# Side-chain replacements in a minibinder against a response regulatory domain

The target is a response regulatory domain-containing protein from Pseudobdellovibrionaceae.

Target sequence: MVRYIIADDAPFIHEIIKNVMPEGMFEHVGSAYNGLEAIDLVKRTLPDVVFLDFVMPAKSGVEAITEMKQIWPDLKIIGVSTVDNTGIIQMAMRNGMNTFLEKPFTKDTLFEALATVGYVVNSHQKMKESV

Starting binder, the first template: MSQVERENAEHLAKLEGMTLAEQIKAVKDYILRDQMIIIYLPEGPEGRRKKRGLERVIRDNKALLAELEAQQ

All structures and binding outcomes described here are computer predictions rather than measurements.

## Trial 1. Leu32His

Leu32His is computed to be strongly unfavorable. In the template, Leu32 lies in the binder's second helix and rests against target Phe12, Lys103 and Pro104. With histidine, no reliable binding arrangement emerges. A polar, rigid imidazole is probably a poor substitute for leucine among these ring and chain carbons.

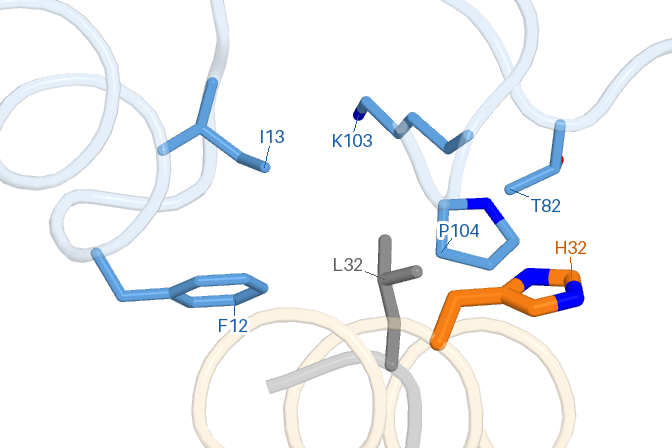
Leu32His near target Phe12, Lys103 and Pro104, with the old side chain gray, the new one orange and target residues blue. Here and below, any dashes link polar atoms that lie close in one sampled model; a bond that most other predictions lack is treated as absent in the text.

## Trial 2. Met36Gln

The replacement Met36Gln is computed to be unfavorable. Met36, one turn along the same helix, touches target Ile16, Pro104 and Phe105. Glutamine keeps these neighbors and adds a hydrogen bond to the Phe105 backbone. That bond apparently fails to repay the cost of placing an amide against a hydrophobic surface.

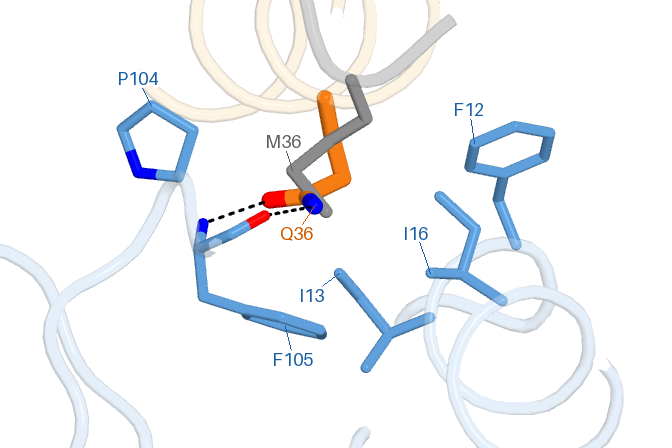
Met36Gln with target Ile16, Pro104 and Phe105.

## Trial 3. Leu32Arg

For Leu32Arg, the computed effect is highly unfavorable. Leucine's contacts with target Phe12, Lys103 and Pro104 give way to an uncertain placement of the binder. Arginine is longer and positively charged, so both crowding and repulsion from Lys103 are plausible causes.

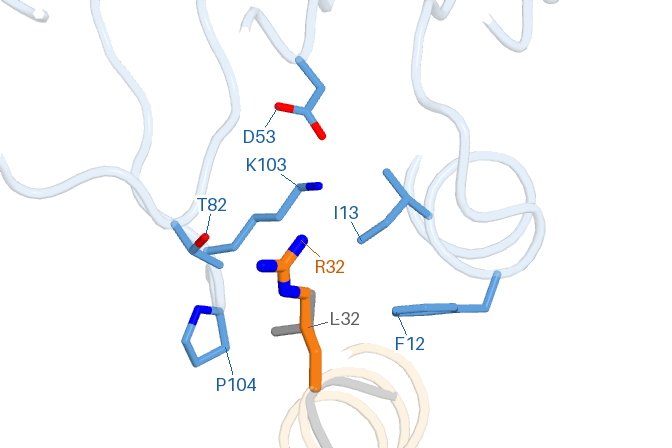
Leu32Arg, overlaid on the template's pose, near target Phe12, Lys103 and Pro104.

## Trial 4. Tyr40Val

Tyr40Val is computed to be unfavorable. Binder Tyr40, also in the second helix, lies against target Ile16 and Val20 and forms a hydrogen bond to the Phe105 backbone. The valine variant has no dependable docked structure. Its short side chain cannot make that bond and probably covers less of the nonpolar surface.

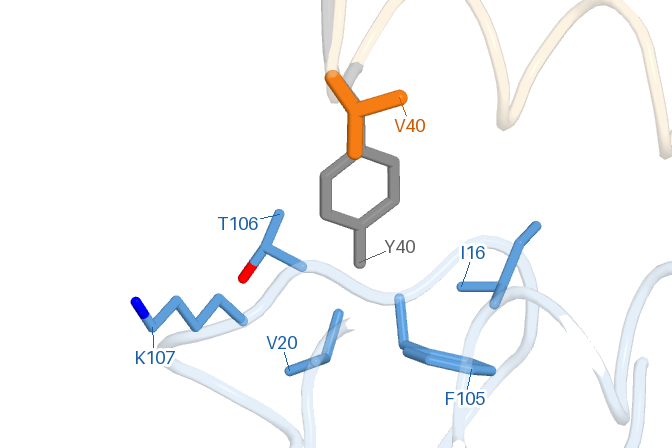
Tyr40Val, overlaid on the template's pose, beside target Ile16, Val20 and Phe105.

## Trial 5. Ile39Asp

With Ile39Asp, the computed result is strongly unfavorable. Ile39 extends from the binder's second helix to Pro104 and Thr106 in a target loop, whereas the aspartate variant cannot be positioned with confidence. A carboxylate here would likely give up water without gaining a compensating partner.

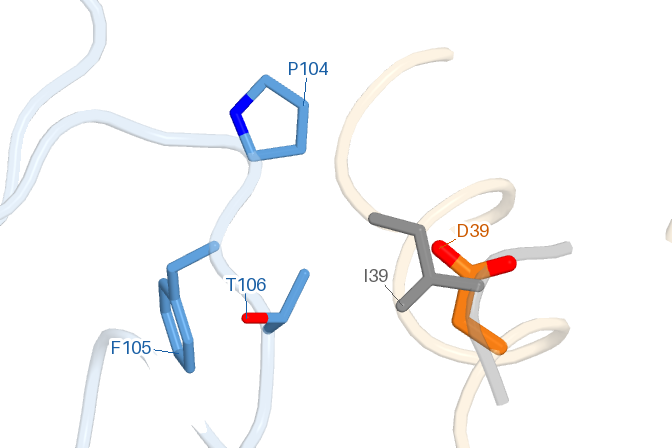
Ile39Asp beside target Pro104, Phe105 and Thr106.

## Trial 6. Ile39Glu

Ile39Glu is computed to be highly unfavorable. The isoleucine contacts with target Pro104 and Thr106 are again replaced by an ill-defined complex. Since glutamate's extra methylene brings no rescue, the difficulty seems to lie in charge or lost nonpolar contact more than in reach.

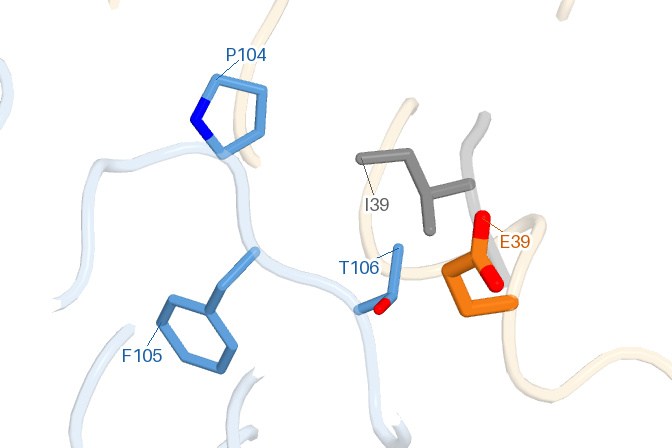
Ile39Glu beside target Pro104, Phe105 and Thr106.

## Trial 7. Asn8Gln + Tyr40Phe

Together, Asn8Gln + Tyr40Phe are computed to be favorable, and this variant becomes the template. Binder position 8, in the first helix, makes no persistent target contact as either residue. Phe40 retains target Ile16 and Val20, loses tyrosine's hydrogen bond to the Phe105 backbone and gains contact with Thr106.

A wholly nonpolar ring may suit this patch better. Neither replacement is tested alone, however, so the gain belongs to the pair.

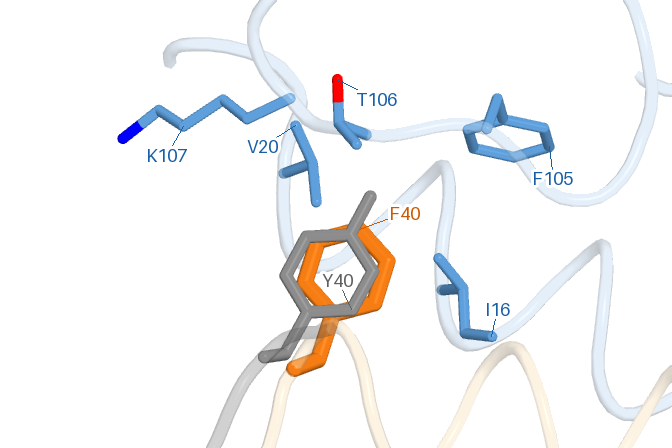
Tyr40Phe among target Ile16, Val20, Phe105 and Thr106.

## Trial 8. Ile39Tyr

The computation finds Ile39Tyr unfavorable. Tyrosine preserves isoleucine's contacts with target Pro104 and Thr106 and also reaches Phe105. The contacts alone do not explain the decline, although a bulky ring may fit this loop less comfortably than a compact aliphatic group.

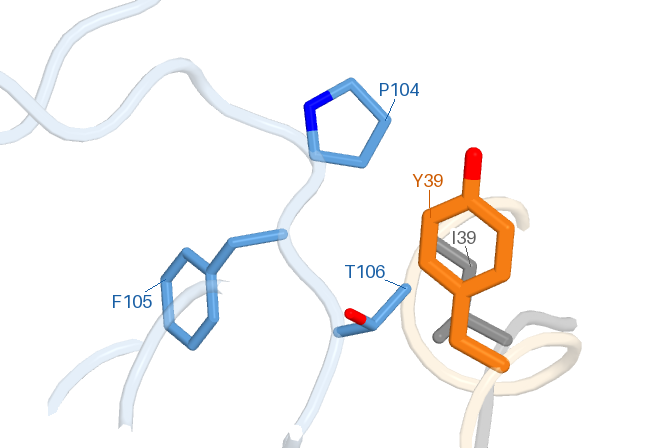
Ile39Tyr against target Pro104, Phe105 and Thr106.

## Trial 9. Leu32Phe

Leu32Phe is computed to be strongly unfavorable. Where leucine nestles among target Phe12, Lys103 and Pro104, phenylalanine leaves the binding mode unresolved. Hydrophobicity is thus not sufficient here. Together with the histidine and arginine results, this suggests a site that depends on leucine's size and shape.

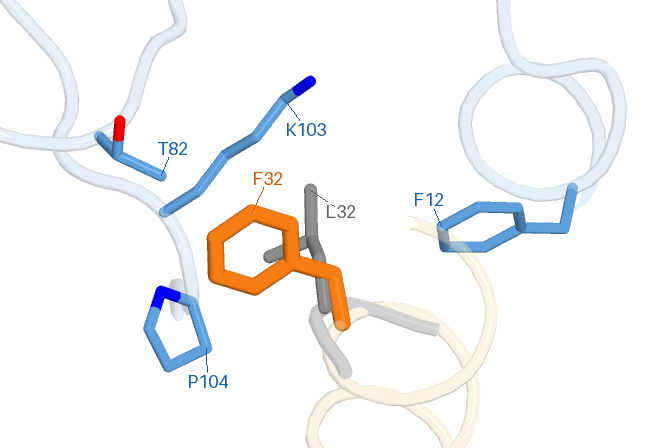
Leu32Phe near target Phe12, Thr82, Lys103 and Pro104.

## Trial 10. Ile39Thr

Ile39Thr gives an unfavorable computed outcome. Threonine stays in touch with target Thr106 and forms a hydrogen bond to the Phe105 backbone, but loses isoleucine's contact with Pro104. Elsewhere, binder Met36 gains target Ile13. Neither addition appears to compensate for the lost nonpolar contact with the proline ring.

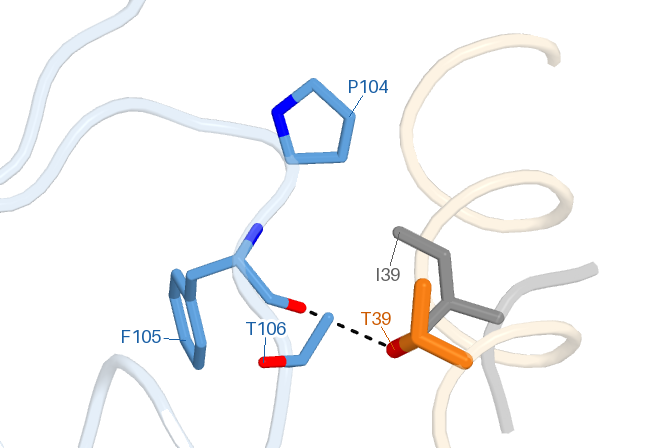
Ile39Thr next to target Pro104, Phe105 and Thr106.

## Trial 11. Phe40Val

The computed effect of Phe40Val is highly unfavorable. Phenylalanine spans target Ile16, Val20 and Thr106, whereas valine touches only Ile16 and Asn19. Binder Ile39 also loses target Pro104, although Met36 gains Ile13. The smaller side chain seems to let the interface shift, and the result agrees with trial 4 in favoring an aromatic ring here.

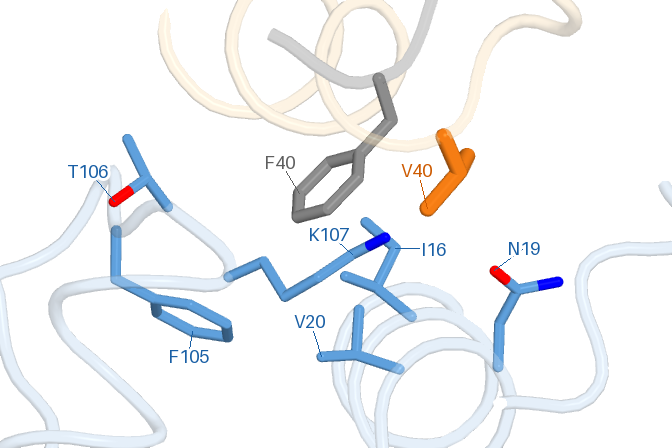
Phe40Val with target Ile16, Asn19, Val20 and Thr106.

## Trial 12. Ile39Asp + Phe40Tyr

The pair Ile39Asp + Phe40Tyr is computed to be strongly unfavorable. In the template, Ile39 meets target Pro104 and Thr106, and Phe40 meets Ile16, Val20 and Thr106. The variant yields no trustworthy complex. Aspartate is the likelier cause, since it has a similar effect alone in trial 5, while tyrosine is compatible with the starting interface.

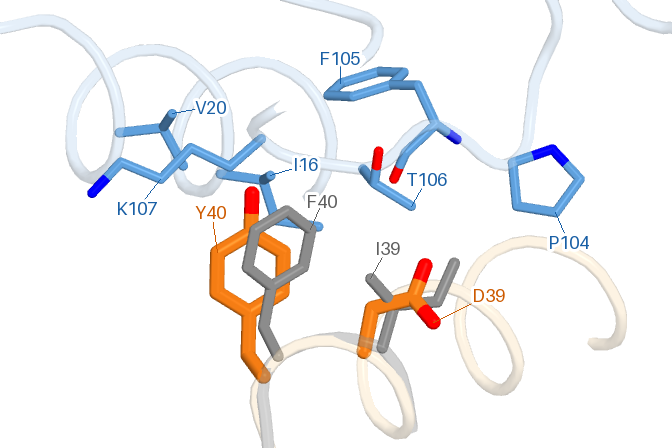
Ile39Asp + Phe40Tyr, overlaid on the template's pose, near target Ile16, Val20, Pro104 and Thr106.

## Trial 13. Met36Phe

Met36Phe is computed to be favorable and is carried forward into the template. Methionine at this stage contacts target Phe12, Ile16, Pro104 and Phe105, and phenylalanine keeps them all while adding Ile13. Binder Asp29 also comes against target Phe12, while binder Phe40 loses Thr106.

The ring probably fills the hydrophobic space between the target's helix and loop more completely. Reaching Ile13 is unlikely to be the whole explanation, because methionine does so in the unfavorable variants of trials 10 and 11.

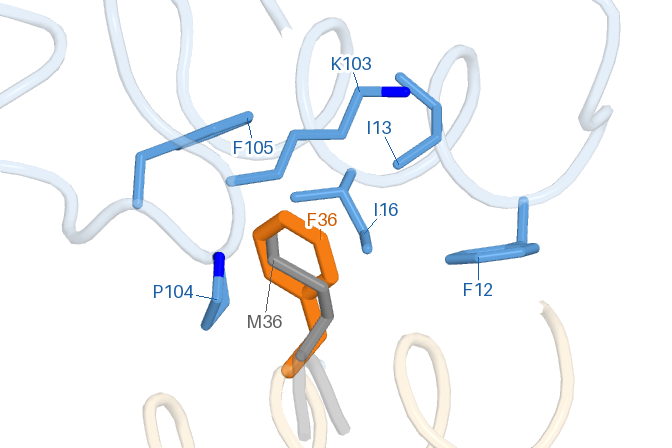
Met36Phe among target Phe12, Ile13, Ile16, Pro104 and Phe105.

## Trial 14. Leu32Lys

For Leu32Lys, the computed outcome is strongly unfavorable. Leucine in the current template touches target Thr82 as well as Phe12, Lys103 and Pro104. With lysine, the model finds no convincing placement. Like arginine, lysine presumably fits the space poorly and brings a positive charge close to Lys103.

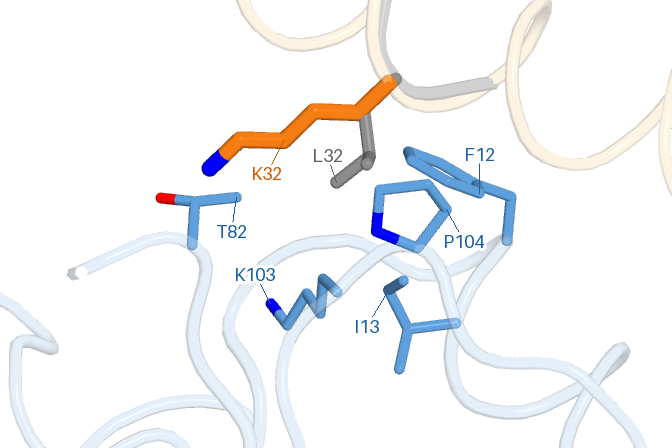
Leu32Lys, overlaid on the template's pose, near target Phe12, Thr82, Lys103 and Pro104.

## Trial 15. Asp29Phe + Arg33Phe

Asp29Phe + Arg33Phe is computed to be highly unfavorable. Both original residues lie in the binder's second helix and lean on target Phe12, but the variant's docking is uncertain. The new rings might crowd Phe12, or removing the charges might disturb the helix, where these residues could pair across one turn. The separate effects cannot be distinguished.

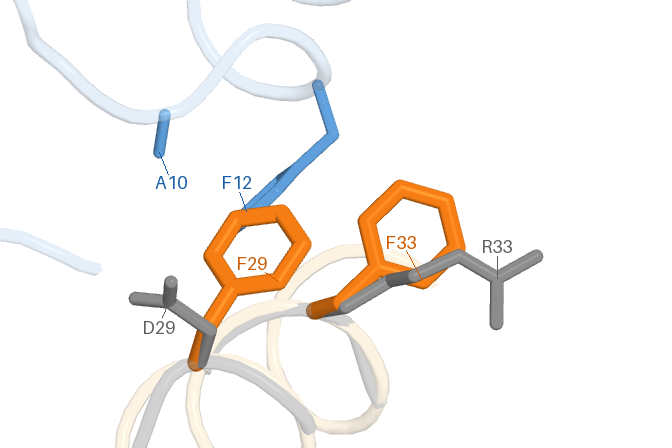
Asp29Phe + Arg33Phe, overlaid on the template's pose, near target Ala10 and Phe12.

## Trial 16. Leu32Lys + Ile39Met

In combination, Leu32Lys + Ile39Met are computed to be strongly unfavorable. The template's Leu32 contacts target Phe12, Thr82, Lys103 and Pro104, and its Ile39 contacts Pro104 and Thr106. No reliable arrangement is found for the variant. Lysine alone produces such a loss in trial 14, so the result says little about methionine except that it offers no rescue.

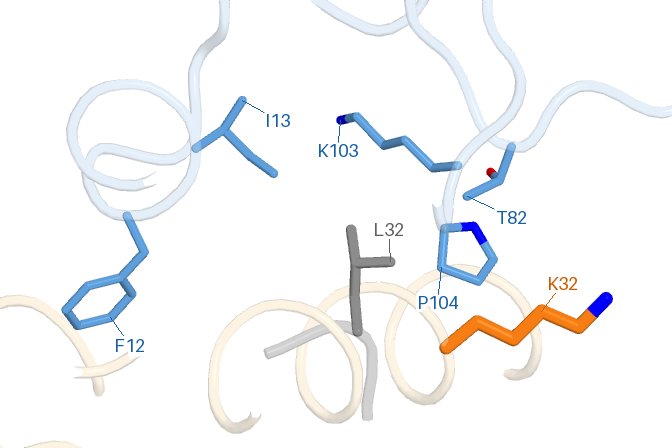
Leu32Lys near target Phe12, Thr82, Lys103 and Pro104.

## The resulting design

The best design is the template established in trial 13, carrying Asn8Gln + Tyr40Phe + Met36Phe. It is computed to be far more favorable than the starting binder, and its interface is predicted with confidence.

Final sequence: MSQVEREQAEHLAKLEGMTLAEQIKAVKDYILRDQFIIIFLPEGPEGRRKKRGLERVIRDNKALLAELEAQQ

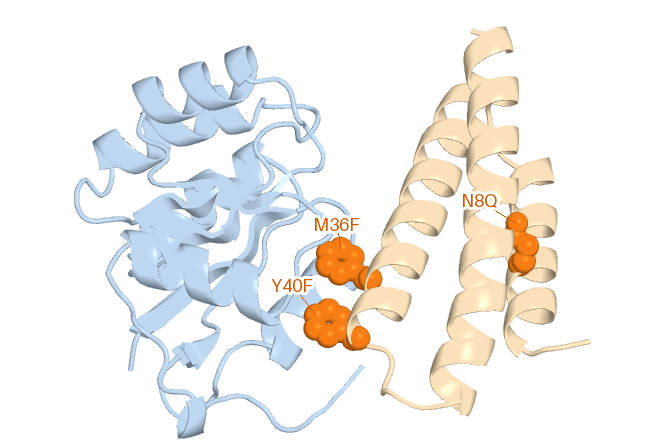
The final complex, with the target pale blue, the binder pale orange and side chains that differ from the start as orange spheres.

## What the target favors in a binder

The predictions favor a helix that presents nonpolar side chains at binder positions 32, 36, 39 and 40. Position 36 does best with phenylalanine, which spans target Phe12, Ile13, Ile16, Pro104 and Phe105. Position 40 favors an aromatic ring over valine against target Ile16 and Val20, with phenylalanine present in the best design.

The other nonpolar positions favor aliphatic residues. Leucine at 32, among target Phe12, Thr82, Lys103 and Pro104, is strongly preferred to histidine, arginine, lysine and phenylalanine. Isoleucine at 39, against target Pro104 and Thr106, is preferred to threonine, tyrosine and especially the acidic residues.

Around this core, binder Lys25 forms a salt bridge with target Asp9, and binder Gln35 touches target Pro104, although neither position is varied. Binder Asp29 and Arg33 border target Phe12 and are best not both changed to phenylalanine.

Overall, the predictions argue against charge at 32 or 39, against rings at either position, and against valine at 40. They also discourage trading nonpolar side chains at 36 or 39 for a hydrogen bond to the target's Phe105 backbone.